Interviewer: What chemical problem does this site pose?

Designer: The target is the large ribosomal subunit protein uL29, from the TACK group of archaea. Its helical surface mixes exposed hydrophobic side chains with lysines and arginines, so a binder has to cover greasy patches while accommodating positive charge. All structures and outcomes here come from computation rather than measurement.

Interviewer: The target sequence is: MPLVRLSELREMDRKSLEDKLLELKRELFRVRVQKAVSGQLDNPSVEKELRKSIARVLTVMRERGYIKPRRRL

The starting antibody Fv, numbered sequentially along each chain, is: VH: QVQLQESGPGLVKPSQTLSLSCTVSGGSISSSNSIWSWIRQYPGKGLEWIGYIASSDNPNYNPSLKSRITISQHTSENQFSLKLNSVTVADTAVYYCARLTSTSSSDEFEFIWGQGTMVTVSS VL: QSVLTQPPSASGSPGQSVTISCTGTSSDVDGGNLVSWYQHHPGKAPKLIISELFPGLSGVPDRFSGSKSGNTASLTVSGLQAEDEAEYYCSSLDDDFIVVFGGGTKLTVL

In silico complex, binder last:
């Protein structure tokens, strides 16, 4: 099961999307620290699923104009 | 309480390798909950993250500096180090080491910096 | 190159509130990146005081608070005290774990 479903995200208001984004980014950081400390993860797909989930939240936020399109090189 | 102290030369000539050490006291560099970082501050400018190393000895580097950096743990001396190759005047900065750790509570983190050491790159 | 812009200075009298801004380009602040704030007294080590990444920081007075609006993060110091005179830096952490710092703001307590 994906960490967050797109249908669930589309029902969220701005505050809920912002909170979900922070939650996912904190967890991604925690997972990256675990990987750096132990050299590997217990579940290698967790980082990938977190990155996908973050991307889904950002997509919904951009569609609604809550954040600007990314233009960094 | 954990304390960090940077050490190394204050003056380095262009094209040489800058070598700095960070000595950890009041705690162990082998702590499983800690990330050990290097950050620098340019004269009159902001801070720049250099990289970090965790207890597994797998460093992560700022991509803009990656080709010139080596960060290593030295467990027997309770130290971690930074080597920056092929320095130029642009590498003149105050260099800080830092520790990020979670405390006994999973809700709390501690971020401690050293005092910094000035490194000048000049002929 | 840093892309976080801070005013070079700010000031306030004891007991007042001061807000220091940190404005990013594109999506650096407004929901894409995690923002943190550091306090730096001359001759001492920088101290992390506000972090979106670490909401449970210990040892930081309640009068320090952070917020975001649009592409601007703000640090507010209420009940200003003499010891708050320091340099303040914002930082952003992106999803590739690249850290960028602002140029810093010197806070003067009048």
């Amino acid at each position: 099961m994906p960490l967050v479903r797109l249908s669930e995200l589309r029902e969220m208001d701005r505050k809920s999307l912002e909170d979900k984004l922070l939650e996912l980014k904190r967890e991604l950081f925690r997972v990256r620290v675990q990987k750096a400390v132990s050299g590997q993860l217990d579940n290698p797909s967790v980082e990938k699923e977190l990155r996908k989930s973050i991307a889904r939240v950002l997509t919904v936020m951009r569609e609604r104009g809550y954040i600007k399109p990314r233009r960094r090189l | 309480q954990v304390q960090l102290q940077e050490s190394g030369p204050g003056l380095v000539k262009p094209s040489q390798t800058l070598s700095l050490s960070c000595t950890v006291s009041g705690g162990s560099i082998s702590s499983s909950n800690s990330i050990w970082s290097w950050i620098r501050q340019y004269p009159g400018k902001g801070l720049e993250w250099i990289g970090y190393i965790a207890s597994s000895d797998n460093p992560n580097y700022n991509p803009s500096l990656k080709s010139r950096i080596t960060i290593s743990q030295h467990t027997s001396e309770n130290q971690f180090s930074l080597k920056l190759n092929s320095v130029t005047v642009a590498d003149t900065a105050v260099y800080y080491c830092a520790r990020l750790t979670s405390t006994s509570s999973s809700d709390e983190f501690e971020f401690i910096w050293g005092q910094g050491t000035m490194v000048t790159v000049s002929s | 190159q840093s892309v976080l812009t801070q005013p070079p200075s700010a000031s306030g009298s004891p007991g007042q509130s001061v807000t220091i801004s940190c404005t990013g380009t594109s999506s650096d602040v407004d929901g894409g990146n995690l923002v943190s704030w550091y306090q730096h007294h001359p001759g001492k080590a920088p101290k992390l005081i506000i972090s979106e990444l670490f909401p449970g920081l210990s040892g930081v007075p309640d009068r320090f608070s952070g917020s975001k609006s649009g592409n601007t993060a703000s640090l507010t110091v209420s009940g200003l005290q003499a010891e708050d005179e320091a340099e303040y830096y914002c930082s952003s952490l992106d999803d590739d774990f690249i850290v960028v710092f602002g140029g810093g703001t010197k806070l003067t307590v009048l």

The first step swaps light-chain Asn33 to Lys, where Asn only grazes target Lys25. Would that improve our hit?

Designer: No, it's predicted to be a lateral change, so we keep the starting design. Lys also just grazes Lys25, probably too little contact to matter. New contacts between the heavy chain and target Ala36, Ser38 and Gly39 bring no net benefit.

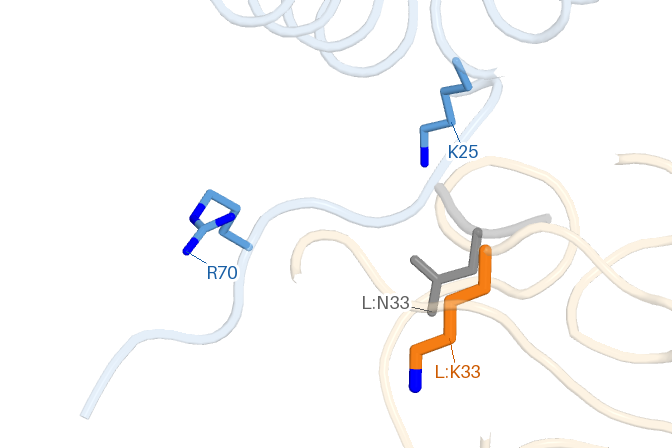
Light-chain Asn33 to Lys near target Lys25 and Arg70, with the old side chain gray, the new one orange and target residues blue. Each close-up shows one of several predicted models, with close polar atoms joined by dashes; the text counts only contacts that most of the models share.

Interviewer: Heavy-chain Asn58, in CDR-H2, brushes target Ala36. Should I expect Asn58 to Ile to boost binding?

Designer: Yes, a boost is predicted, and this becomes the working design. Ile makes no steady target contact, so the effect may be indirect. Heavy-chain Ser55 and Ser56 gain hydrogen bonds to the backbone of target Val37 and Ala36, and light-chain Asp95 settles against target Leu28.

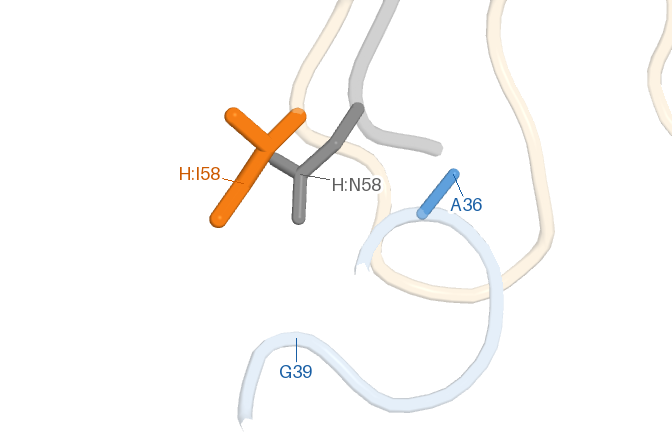
Heavy-chain Asn58 to Ile, with target Ala36 and Gly39.

Interviewer: Next come light-chain Asp30 to Asn and Phe97 to Tyr. Asp30 skims target Ile67 and Lys68, while Phe97 rests on target Phe29 and Arg32. Does the pair give better affinity?

Designer: No, predicted affinity is poorer, and we leave both out. The variant has no reliable pose to interpret. Losing a charge or adding a hydroxyl beside a hydrophobic patch could each be responsible.

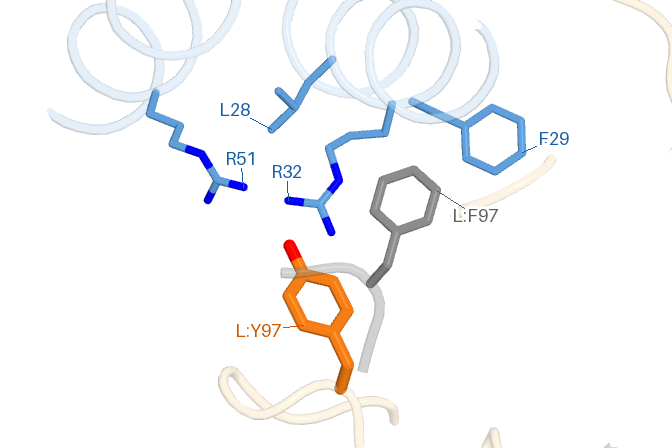
Light-chain Phe97 to Tyr, laid onto the earlier pose, with target Phe29 and Arg32.

Interviewer: Take light-chain Phe97 to Leu, with heavy-chain Ser102 to Leu, where Ser has no steady contact. Would dropping this variant mean missing a better binder?

Designer: Yes, keep both swaps; it's predicted to bind better. Leu97 still covers target Phe29 and Arg32, and Leu102, in CDR-H3, reaches target Val33. The added hydrophobic contact plausibly outweighs some lost CDR-H2 contacts, though neither swap can claim the credit alone.

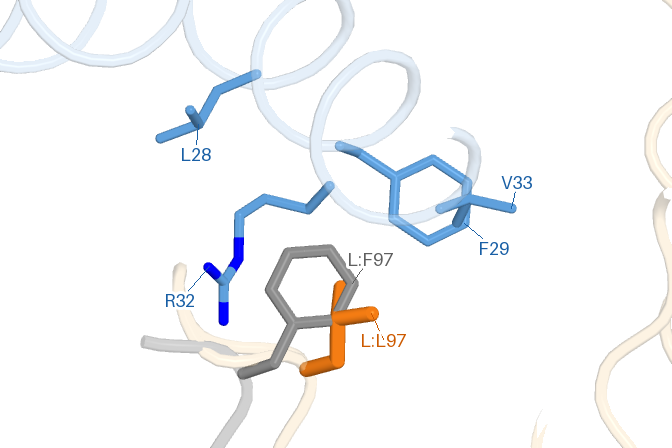
Light-chain Phe97 to Leu, with target Phe29, Arg32 and Val33.

Interviewer: Now heavy-chain Ser55 to Leu and Ser106 to Ala, plus light-chain Asp96 to Glu and Leu97 to Trp. On the target, Ser55 grazes Val37, Ser106 makes a backbone hydrogen bond with Arg30, Asp96 forms salt bridges with Arg32 and Arg51, and Leu97 covers Phe29 and Arg32. Which way does affinity shift?

Designer: Sharply downward in the prediction, so none is kept. Leu55 packs against Val37 and Trp97 holds Leu's contacts, but the Arg30 bond and both salt bridges vanish. Light-chain Leu93 also loses target Phe29, and light-chain Asp95 loses target Lys25. The bulky Trp may displace its neighbors in CDR-L3.

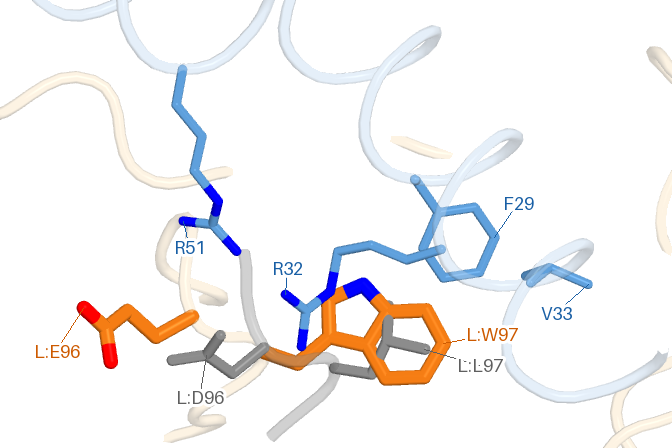
Light-chain Leu97 to Trp and Asp96 to Glu, with target Phe29, Arg32 and Arg51.

Interviewer: Heavy-chain Ser56 hydrogen-bonds to the backbone of target Ala36 and Val37, and heavy-chain Leu100 brushes target Phe29. How do you rate Ser56 to Arg with Leu100 to Val?

Designer: Negative for predicted affinity, so the working design stays. Arg lies against target Val37 and Ser38 without those hydrogen bonds, Val has no steady contact, and heavy-chain Asp107 loses its salt bridge to target Arg30. A small hydroxyl probably suits this helix end better than a long cation.

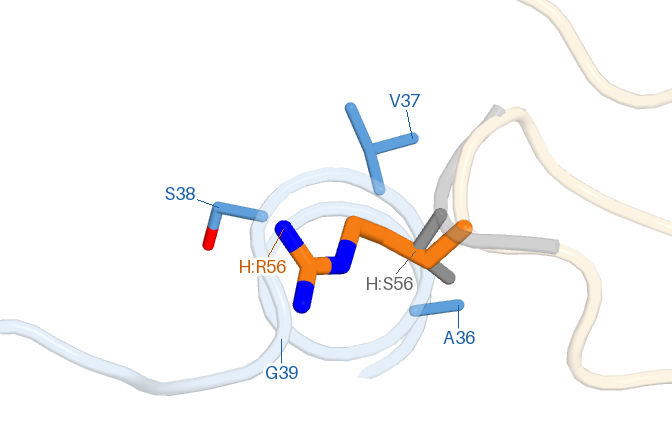
Heavy-chain Ser56 to Arg, with target Ala36, Val37 and Ser38.

Interviewer: Consider heavy-chain Asp107 to Gly and Phe109 to Val, with light-chain Asp30 to Glu and Pro55 to Leu. The old residues meet target Arg30, Phe29, Ile67 and Arg26, respectively. Would this improve our hit?

Designer: Yes, an improvement is predicted, and all four carry forward. Glu30 keeps Ile67 and hydrogen-bonds to the backbone of target Lys68, perhaps through its longer reach. The other three positions lose contact, but light-chain Leu34 gains Phe29 and light-chain Leu97 gains target Val33, suggesting a closer fit around the hydrophobic patch.

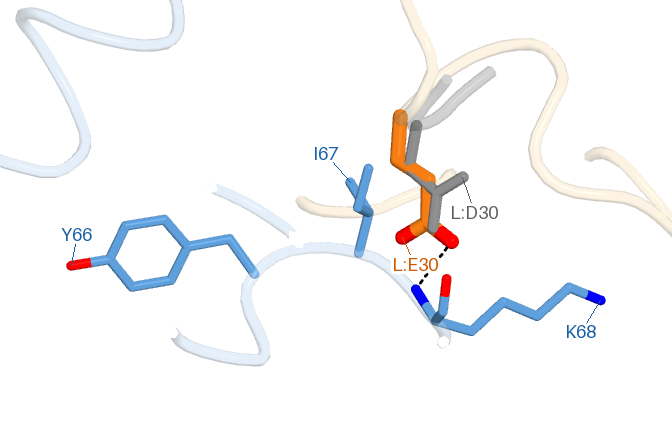
Light-chain Asp30 to Glu, with target Tyr66, Ile67 and Lys68.

Interviewer: In CDR-L1, light-chain Asn33 grazes target Lys25, and Leu34 lies across target Lys25, Arg26 and Phe29. Should I expect a boost from Asn33 to Asp with Leu34 to Ser?

Designer: No, expect a steep decline, and we discard both. Asp33 gains a backbone hydrogen bond with Lys25, but Ser34 hardly reaches the target. Light-chain Asp95 loses its Lys25 salt bridge, and light-chain Glu30 its bond to target Lys68. Leu probably supplies nonpolar cover that Ser cannot.

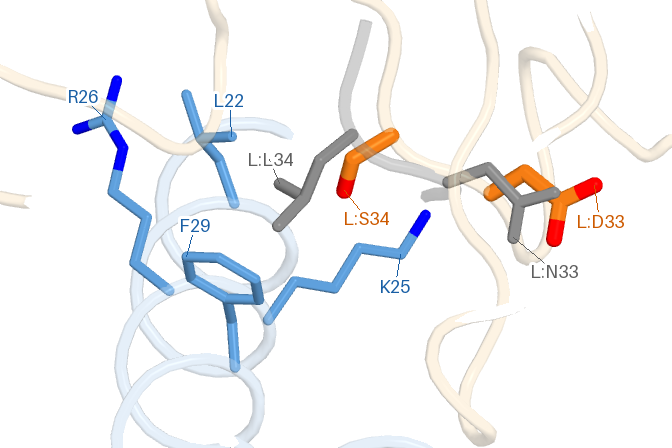
Light-chain Leu34 to Ser and Asn33 to Asp, with target Lys25, Arg26 and Phe29.

Interviewer: Heavy-chain Ser34 skims target Val37, and heavy-chain Ser55 rests against it. Do Ser34 to Lys and Ser55 to Asp give better affinity?

Designer: No, computed affinity is poorer, so both serines stay. The new residues touch Val37 much as before, while light-chain Leu97 loses target Val33. Charges beside a valine may be costly, but the contacts explain little.

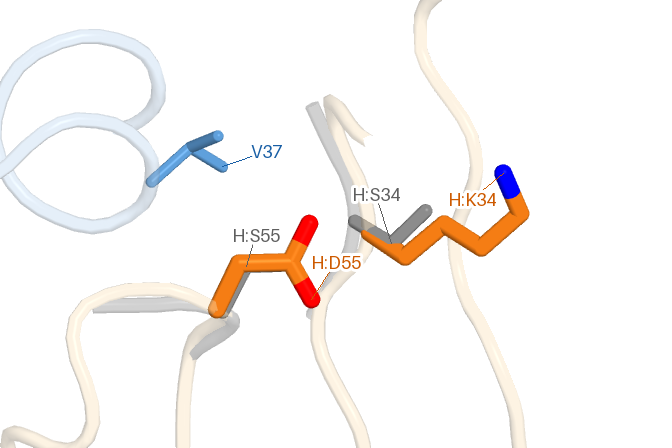
Heavy-chain Ser55 to Asp and Ser34 to Lys, with target Val37.

Interviewer: Heavy-chain Leu100 and light-chain Leu53 both sit against target Phe29. If I drop the variant with Leu100 to Met and Leu53 to Tyr, do I miss a better binder?

Designer: No, drop it; predicted binding falls a long way. Both still touch Phe29, and Met adds target Val33, so the contacts don't account for the fall. Crowding around the ring is one possibility.

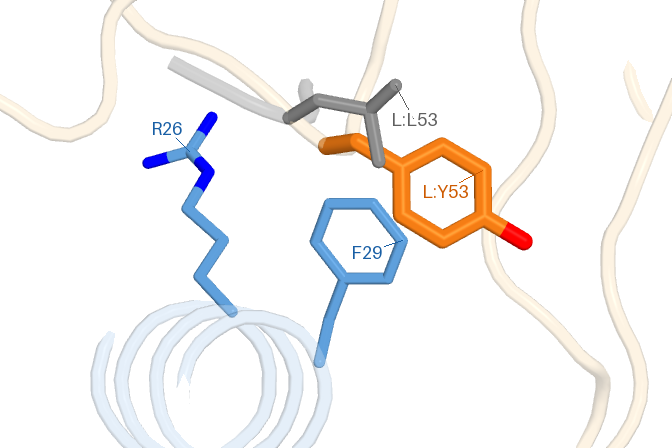
Light-chain Leu53 to Tyr, with target Arg26 and Phe29.

Interviewer: Heavy-chain Gly107 brushes target Arg30, and light-chain Leu34 spans target Lys25, Arg26 and Phe29. Which direction do you predict for Gly107 to Ser with Leu34 to Val?

Designer: Steeply downward, and neither is kept. No trustworthy pose emerges. Shortening Leu34 is again a suspect, though again it has a companion swap.

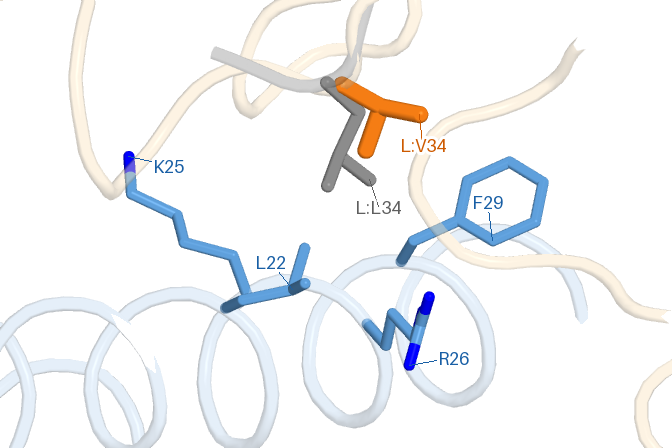
Light-chain Leu34 to Val, laid onto the earlier pose, with target Lys25, Arg26 and Phe29.

Interviewer: Light-chain Asp96 forms a salt bridge with target Arg32. How do you rate Asp96 to Tyr?

Designer: Null for predicted affinity, so Asp stays. Tyr lies against Arg32 instead. Aromatic rings pair well with arginine, which may offset the lost salt bridge.

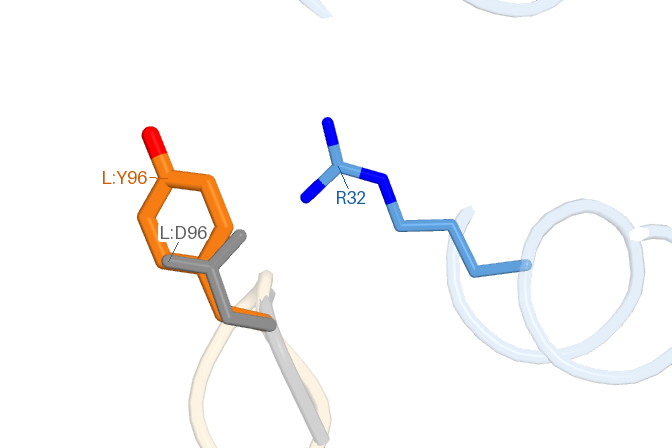
Light-chain Asp96 to Tyr, with target Arg32.

Interviewer: In CDR-L2, light-chain Leu53 contacts target Phe29, and Phe54 grazes target Arg26. Would Leu53 to Val with Phe54 to Ser improve our hit?

Designer: Yes, a predicted improvement, and both join the working design. Val53 meets target Leu22, and Ser54 hydrogen-bonds to Arg26. Light-chain Glu52 leaves Leu22, lies against Arg26 and Phe29, and forms a salt bridge with target Arg30. The smaller side chains seem to let the loop reseat.

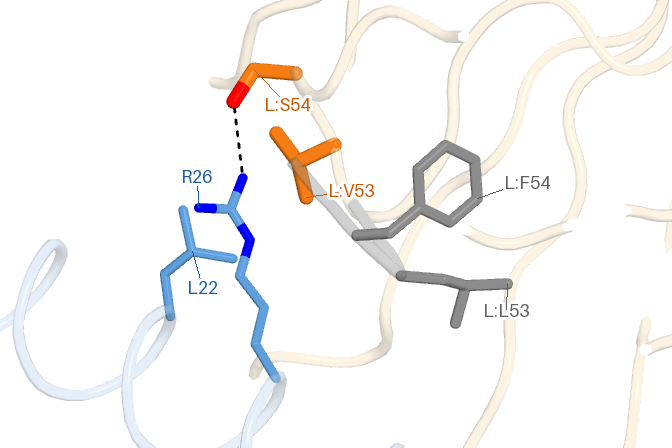
Light-chain Leu53 to Val and Phe54 to Ser, with the old binder laid onto the new pose beside target Leu22 and Arg26.

Interviewer: Now heavy-chain Ser56 to Phe, with light-chain Glu30 to Arg, Leu34 to Lys and Ser54 to Met. On the target, Ser56 bonds to Ala36 and Val37, Glu30 to Lys68 and Ser54 to Arg26, while Leu34 covers Lys25, Arg26 and Phe29. Should I expect a boost?

Designer: No, expect a large decline, so all four are set aside. There's no dependable pose. The swaps remove hydrogen-bonding groups and bring positive charge toward a basic surface, and either could hurt.

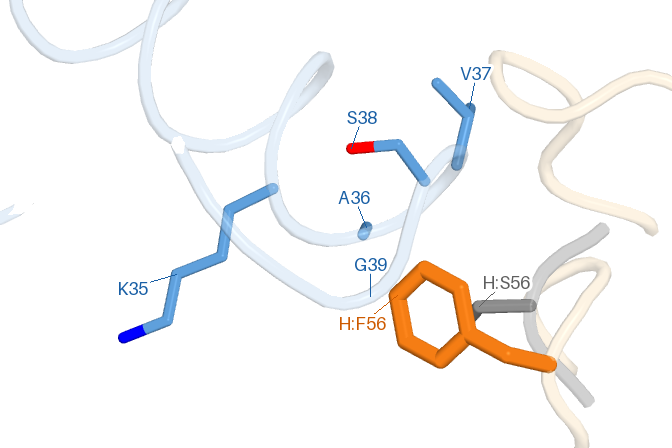
Heavy-chain Ser56 to Phe, laid onto the earlier pose, with target Ala36, Val37 and Ser38.

Interviewer: Does heavy-chain Ser56 to Thr, at that same contact with the target's Ala36 and Val37 backbone, give better affinity?

Designer: No, predicted affinity is about equal, and Ser remains. Thr keeps the Ala36 bond and rests on target Val37 and Ser38, while heavy-chain Ser55 takes over bonding to Val37. Retaining the hydroxyl probably makes the swap tolerable.

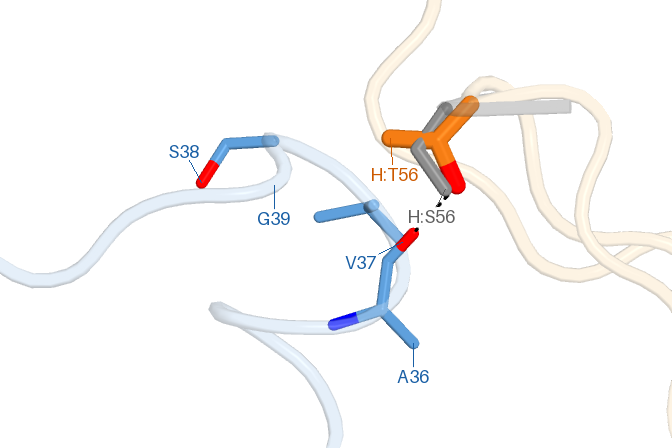
Heavy-chain Ser56 to Thr, with target Ala36, Val37 and Ser38.

Interviewer: Take heavy-chain Tyr52 to Gln and Leu102 to Ser, with light-chain Glu52 to Ala and Leu97 to Phe. On the target, Tyr52 skims Ala36, both leucines cover Phe29 and Val33, and Glu52 pairs with Arg30. Would dropping this variant lose a better binder?

Designer: No, drop it; it's predicted to bind far worse. Gln52 and Ser102 make no steady contact, and Ala52 keeps target Arg26 but loses Phe29 and the salt bridge. Phe97 matches Leu's contacts, so the losses around Phe29 and Arg30 are the likelier cause.

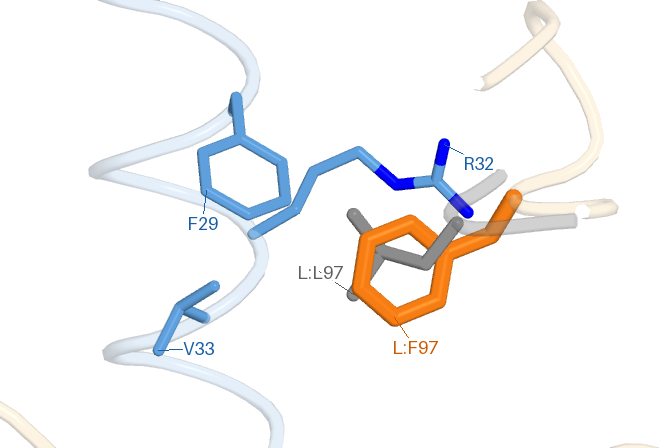
Light-chain Leu97 to Phe, with target Phe29, Arg32 and Val33.

Interviewer: Heavy-chain Ile58 just brushes target Gly39. Which way does Ile58 to Thr shift affinity?

Designer: Neither way in the prediction, so Ile stays. Thr has no steady target contact. Both residues branch at the beta carbon, so loop shape may matter more here than hydrophobicity.

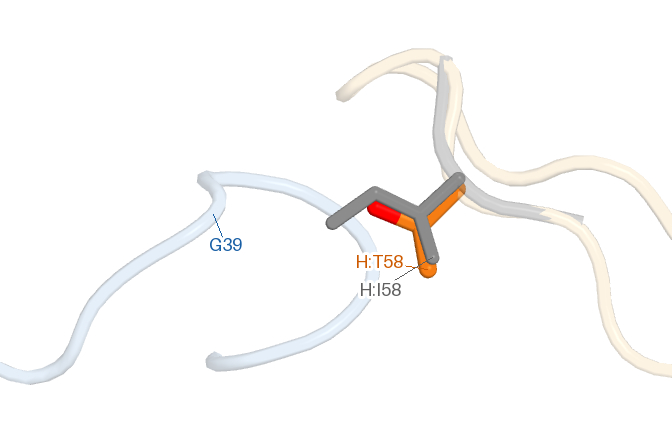
Heavy-chain Ile58 to Thr, with target Gly39.

Interviewer: Heavy-chain Gly107 now hydrogen-bonds through its backbone to target Arg30. How do you rate Gly107 to Asp?

Designer: Null for predicted affinity, and Gly remains. Asp keeps that bond and adds packing and a salt bridge with Arg30. Light-chain Glu52 already pairs with this arginine, so another acid may add little.

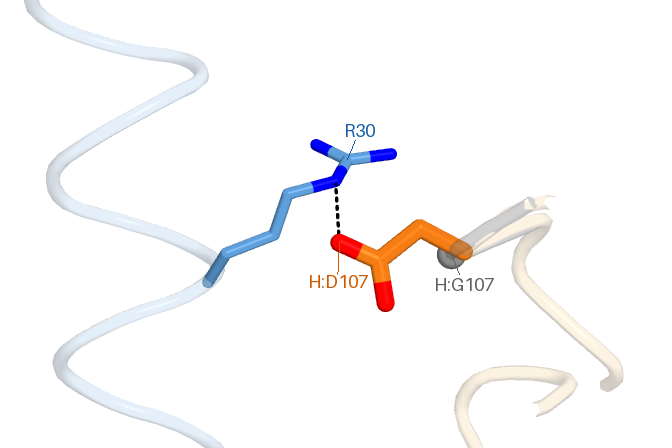
Heavy-chain Gly107 to Asp, with target Arg30.

Interviewer: Which design comes out best overall?

Designer: The working design from step 13, predicted to bind far better than the start, with a confidently modelled interface. It carries heavy-chain Ile58, Leu102, Gly107 and Val109, and light-chain Glu30, Val53, Ser54, Leu55 and Leu97.

Its sequence is: VH: QVQLQESGPGLVKPSQTLSLSCTVSGGSISSSNSIWSWIRQYPGKGLEWIGYIASSDIPNYNPSLKSRITISQHTSENQFSLKLNSVTVADTAVYYCARLTLTSSSGEVEFIWGQGTMVTVSS VL: QSVLTQPPSASGSPGQSVTISCTGTSSDVEGGNLVSWYQHHPGKAPKLIISEVSLGLSGVPDRFSGSKSGNTASLTVSGLQAEDEAEYYCSSLDDDLIVVFGGGTKLTVL

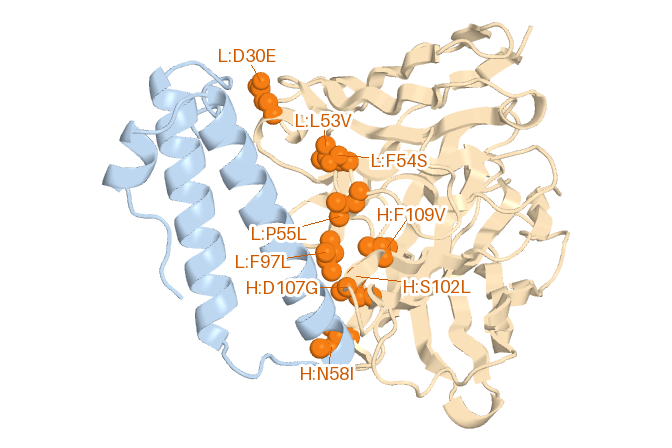
The whole final complex, with the target pale blue, the binder pale orange and side chains that differ from the start as orange spheres.

Interviewer: So what does this target want from a binder?

Designer: The predictions favor aliphatic cover over target Phe29 and Val33, supplied chiefly by heavy-chain Leu102 and light-chain Leu34 and Leu97. Around that patch they favor acids: light-chain Glu52 for target Arg30, Asp95 for Lys25, and Asp96 for Arg32 and Arg51, although Tyr serves about equally at 96.

At the edges, they favor Ser or Thr at heavy-chain 56 for the target's Ala36 backbone, small residues at light-chain 53 and 54 near target Leu22 and Arg26, and light-chain Glu30 reaching target Lys68.

They argue against shortening or charging light-chain Leu34, placing Tyr or Trp at light-chain 97 or Tyr at light-chain 53, and putting bulky residues at heavy-chain 56. Those warnings come from combined swaps, so individual blame is uncertain. An extra contact, even a salt bridge, doesn't by itself mean better predicted binding.